Designing an antibody Fv against YqfC

The target is YqfC, a sporulation protein from Clostridia; the sequence used here may be a single domain of it.

Target sequence: MLKDWIQETQVLPEEIIQDIPVLYVLGQKEIKIMNYKKILHYSPEEMVLLLNANRLIVSGEALNIDYFNEDEICIRGHVISITYQSG

Starting Fv: VH: QVQLVQSGAEVKKPGSSVKVSCKASGGSFDQYSYSWVRQAPGQGLEYLGWILPEFGAEKYNEKFKGRVTITADKSTSTAYMELSSLRSEDTAVYYCARRDRGYSYSGKSNNYWGQGTMVTVSS VL: DVVMTQSPLSLPVTLGQPASISCRSSQSVQSPYGTNYVYWFQQRPGQSPRRLIYKASIRDSGVPDRFSGSGSGTDFTLKISRVEAEDVGVYYCMQQLHSQRTFGQGTKLEIK

The site is mostly strands and loops. Target F68 lies against heavy-chain S33, W50 and L52, while the acidic target residues D66, E70 and D71 pair with basic antibody side chains. Numbering runs sequentially along each chain, not by an antibody scheme. All structures and outcomes are computed predictions, unconfirmed by experiment.

The first candidate carries heavy-chain Y103W in CDR-H3, where the tyrosine rests against target K37 and K38. With this substitution, the binder is predicted to underperform the running best, here the starting design. No reliable pose emerges, so contacts cannot explain the loss.

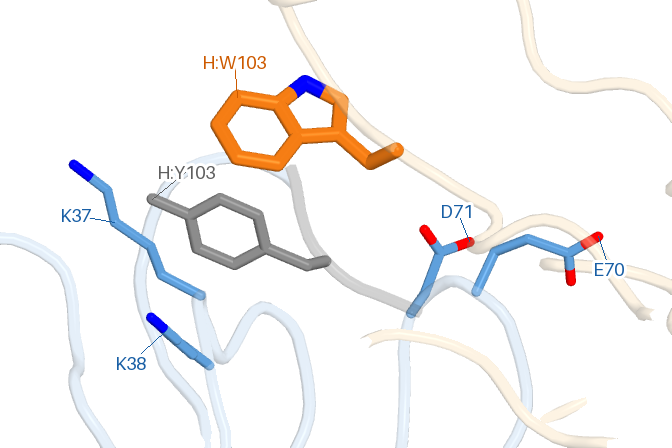
Heavy-chain Y103W overlaid on the earlier pose near target K37 and K38, with the old side chain gray, the new one orange and target residues blue. Dashes in these pictures mark polar contacts in a single prediction; a bond that most other predictions lack is treated as absent in the text.

Heavy-chain R99K replaces a CDR-H3 arginine that touches target N69 and forms a salt bridge with target E70. The variant's modelled grip loosens greatly. Its placement is uncertain, but keeping the positive charge is apparently not enough in this background.

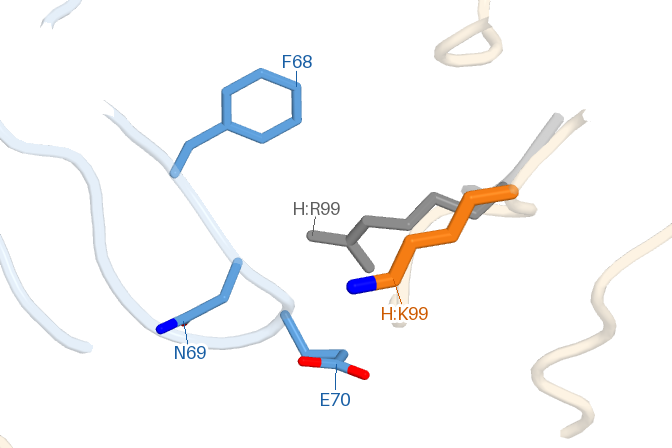
Heavy-chain R99K overlaid on the earlier pose near target N69 and E70.

Light-chain P32A and Y37G come together in CDR-L1. The proline lies against target Y24 and M34; the tyrosine contacts target N69 and hydrogen-bonds to target D71. The pair is a large setback for predicted binding. There is no dependable pose, and although lost packing or a floppier loop is plausible, neither substitution can be blamed alone.

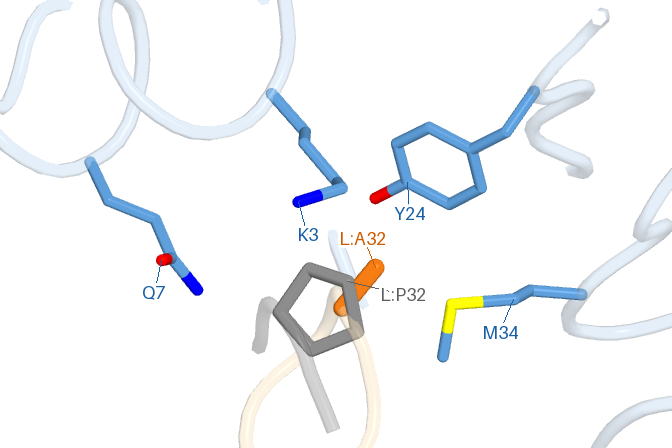
Light-chain P32A overlaid on the earlier pose near target Y24 and M34.

Light-chain Y54F removes the hydroxyl from a framework tyrosine that grazes target E70. Computed affinity declines relative to the running best. The variant cannot be placed with confidence, and so faint a contact offers little explanation.

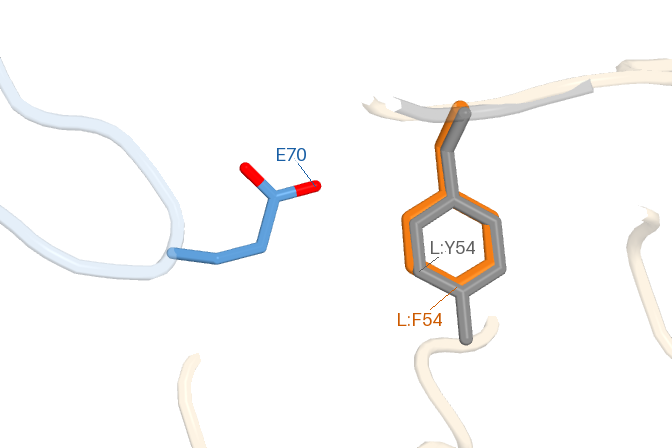
Light-chain Y54F overlaid on the earlier pose near target E70.

The next candidate combines heavy-chain G107P with light-chain Y33L. The CDR-H3 glycine has no lasting target contact, while the CDR-L1 tyrosine sits on target I17, V22 and M34. With both included, the binder is expected to outbind the running best by far, and both are carried forward.

The leucine keeps target V22 and M34, and the proline makes no steady contact. Heavy-chain R101 gains a hydrogen bond to the target I39 backbone and heavy-chain S104 gains one to target D71, while heavy-chain S109 loses its bond to target E70. Leucine may fit the hydrophobic patch better, or proline may stiffen CDR-H3 helpfully; the credit cannot be divided.

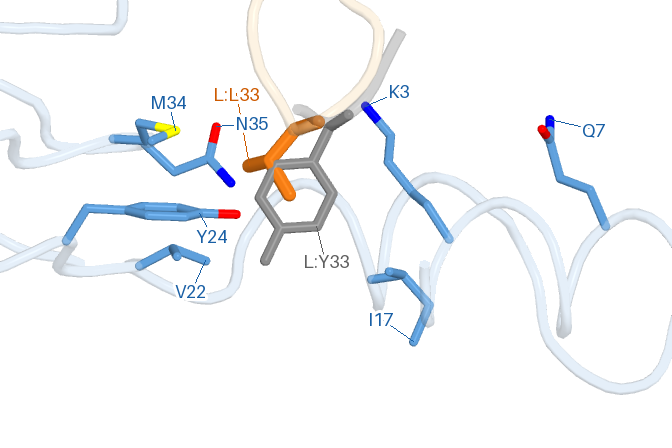
Light-chain Y33L beside target I17, V22 and M34.

Light-chain S31N alters a CDR-L1 serine that only brushes target E72. The predicted grip tightens, and this candidate becomes the running best. Asparagine hydrogen-bonds to target E72, probably because its amide reaches farther than a hydroxyl. New hydrogen bonds also form to target L2, Y36 and D66, although one each to target Y67 and D71 is lost.

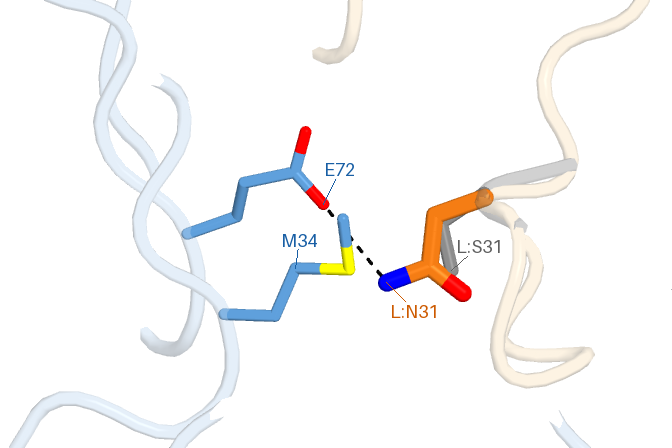
Light-chain S31N beside target M34 and E72.

Heavy-chain Y103Q is paired with light-chain L33E. The tyrosine now shares a backbone hydrogen bond with target K37, and the leucine nestles among target L2, K3, V22 and M34. Introduced into this binder, the pair is a major setback for modelled binding. The glutamine's backbone bonds to target E70 instead, and the glutamate only skims target M1, V22 and M34. Charge on a largely hydrophobic patch is a likely cost, though this candidate does not isolate it.

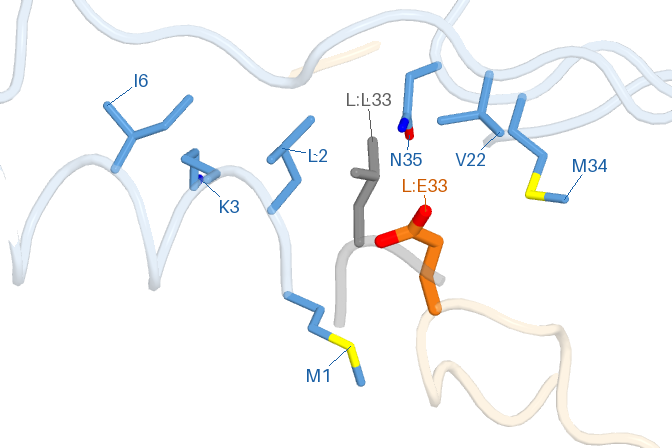
Light-chain L33E beside target L2, K3, V22 and M34.

Light-chain N31V replaces the asparagine bonded to target E72. Computed affinity falls far below that of the running best. Valine leans on target M34, the pose shifts, and several hydrogen bonds elsewhere disappear. Nonpolar packing seems a poor replacement for the amide's hydrogen bond.

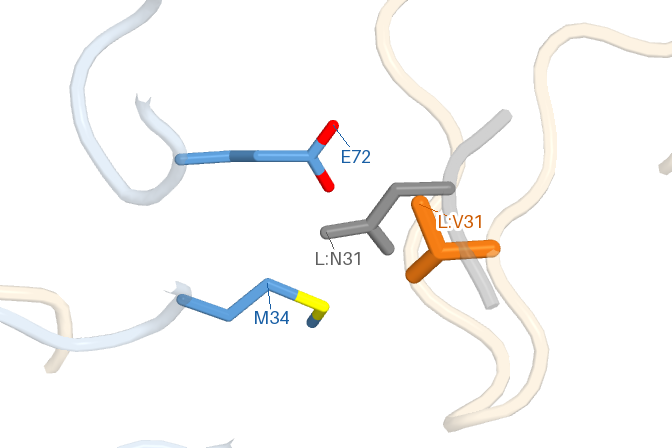
Light-chain N31V beside target M34 and E72.

Light-chain N31D changes the same partner of target E72. As long as it is included, the binder is predicted to underperform the running best severely. Aspartate has nearly the shape of asparagine but puts a negative charge beside the target glutamate, so repulsion probably replaces the hydrogen bond.

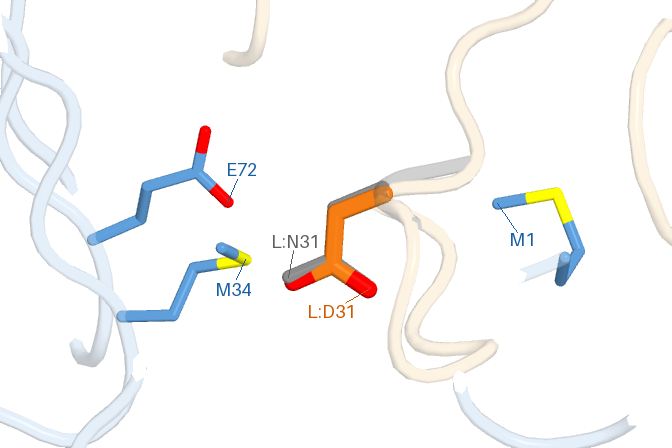
Light-chain N31D beside target M1, M34 and E72.

Heavy-chain R99K and Y103D together change the arginine contacting target N69 and E70 and the tyrosine bonded to the target K37 backbone. The modelled grip neither tightens nor loosens appreciably, and the running best stands. Lysine keeps the salt bridge, aspartate makes no stable contact, and heavy-chain R101 rearranges its hydrogen bonds. R99K alone is costly in the starting design, so its effect appears to depend on the surrounding sequence.

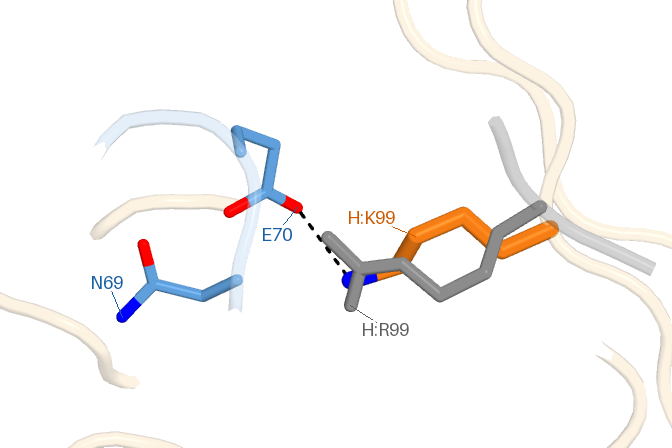
Heavy-chain R99K beside target N69 and E70.

Light-chain L33D replaces the leucine lying against target L2, K3, V22 and M34. It is a large setback for predicted binding. Aspartate gains a salt bridge with target K3 but leaves L2 and V22, and CDR-H3 loses hydrogen bonds to target Y36, K37 and I39. The ion pair apparently cannot repay the lost hydrophobic packing, consistent with the glutamate candidate.

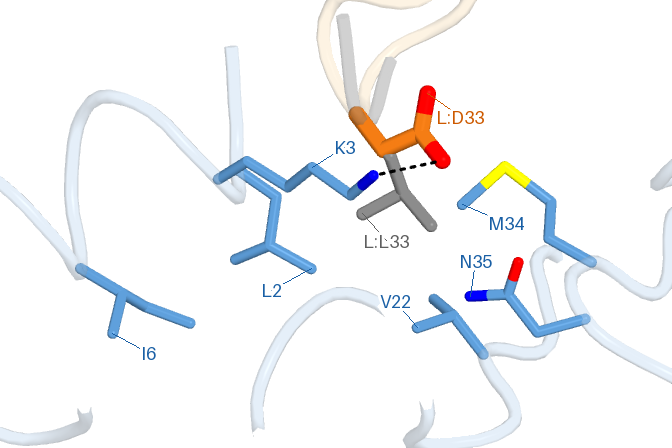
Light-chain L33D beside target L2, K3, V22 and M34.

Heavy-chain Y103W returns, now in a design where the tyrosine holds target K37 through its backbone. Computed affinity is on par with the running best, and the substitution is not kept. Tryptophan retains that bond, rests against target K37 and adds a backbone bond to target E70. Extra contacts need not bring a gain, and the same substitution can fare differently in different backgrounds.

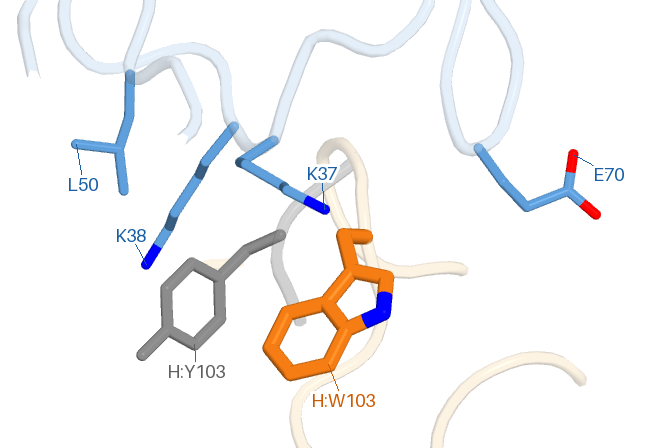
Heavy-chain Y103W beside target K37, K38 and E70.

Heavy-chain R101M comes with light-chain Y54H. The arginine hydrogen-bonds to target Y36 and I39 but sits near the like-charged target K38; the tyrosine grazes target E70. With both included, the binder is expected to track the running best closely, and neither is retained. Methionine lightly touches target Y36, I39 and F68, and histidine still only grazes target E70. Relief from repulsion may offset the lost bonds.

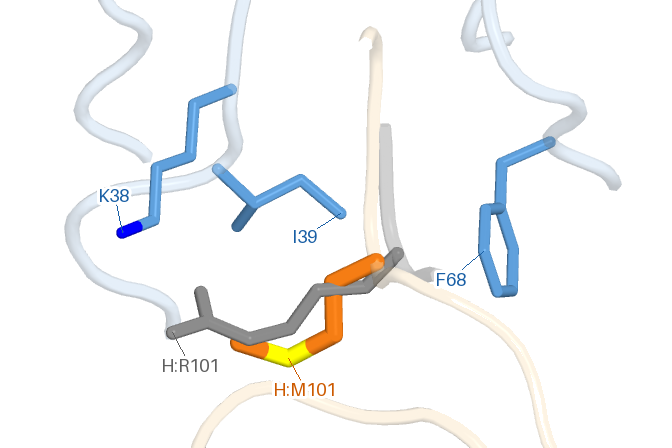
Heavy-chain R101M beside target K38, I39 and F68.

Heavy-chain L52D changes a CDR-H2 leucine set against target F68. The predicted grip loosens sharply. Aspartate finds no steady partner, probably because a carboxylate prefers water to an aromatic ring.

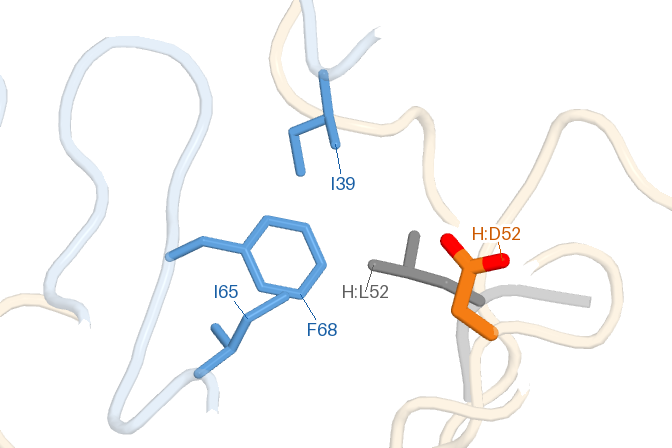
Heavy-chain L52D beside target I39, I65 and F68.

Light-chain P32I replaces a proline that contacts target L2 and M34 and shares backbone hydrogen bonds with target L2 and K3. It is a neutral change for modelled binding and is not adopted. Isoleucine keeps target L2 and M34 and adds Y24, while the bond to target K3 and several CDR-H3 bonds disappear. The added packing may balance those losses.

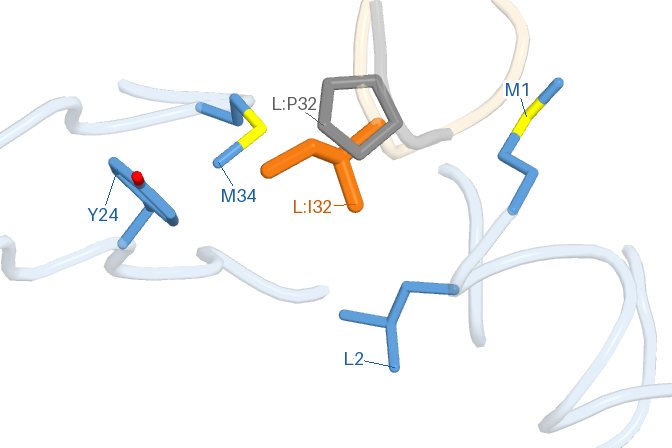
Light-chain P32I beside target L2, Y24 and M34.

The best design overall carries heavy-chain G107P with light-chain S31N and Y33L. Its interface is confidently modelled, and it is predicted to bind far better than the start.

Final Fv: VH: QVQLVQSGAEVKKPGSSVKVSCKASGGSFDQYSYSWVRQAPGQGLEYLGWILPEFGAEKYNEKFKGRVTITADKSTSTAYMELSSLRSEDTAVYYCARRDRGYSYSPKSNNYWGQGTMVTVSS VL: DVVMTQSPLSLPVTLGQPASISCRSSQSVQNPLGTNYVYWFQQRPGQSPRRLIYKASIRDSGVPDRFSGSGSGTDFTLKISRVEAEDVGVYYCMQQLHSQRTFGQGTKLEIK

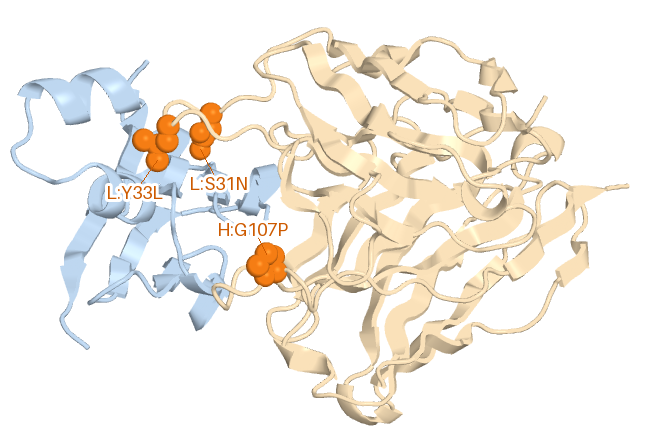
The final complex, with the target pale blue, the binder pale orange and side chains that differ from the start as orange spheres.

The predictions favor a neutral hydrogen-bond donor, asparagine, at light-chain 31 facing target E72, and nonpolar residues at light-chain 32 and 33 around target M34. Leucine at light-chain 33 is favored in company with heavy-chain P107. They also favor keeping heavy-chain L52 against target F68, a positive charge at heavy-chain 99 for target E70, with arginine the safer choice, and, less certainly, light-chain Y37 against target D71.

Heavy-chain 101 and 103 tolerate some change in the improved design, without predicted gain. The choices to avoid are acidic side chains at light-chain 31 or 33 and heavy-chain 52, and trading the hydrogen bond at light-chain 31 for nonpolar packing.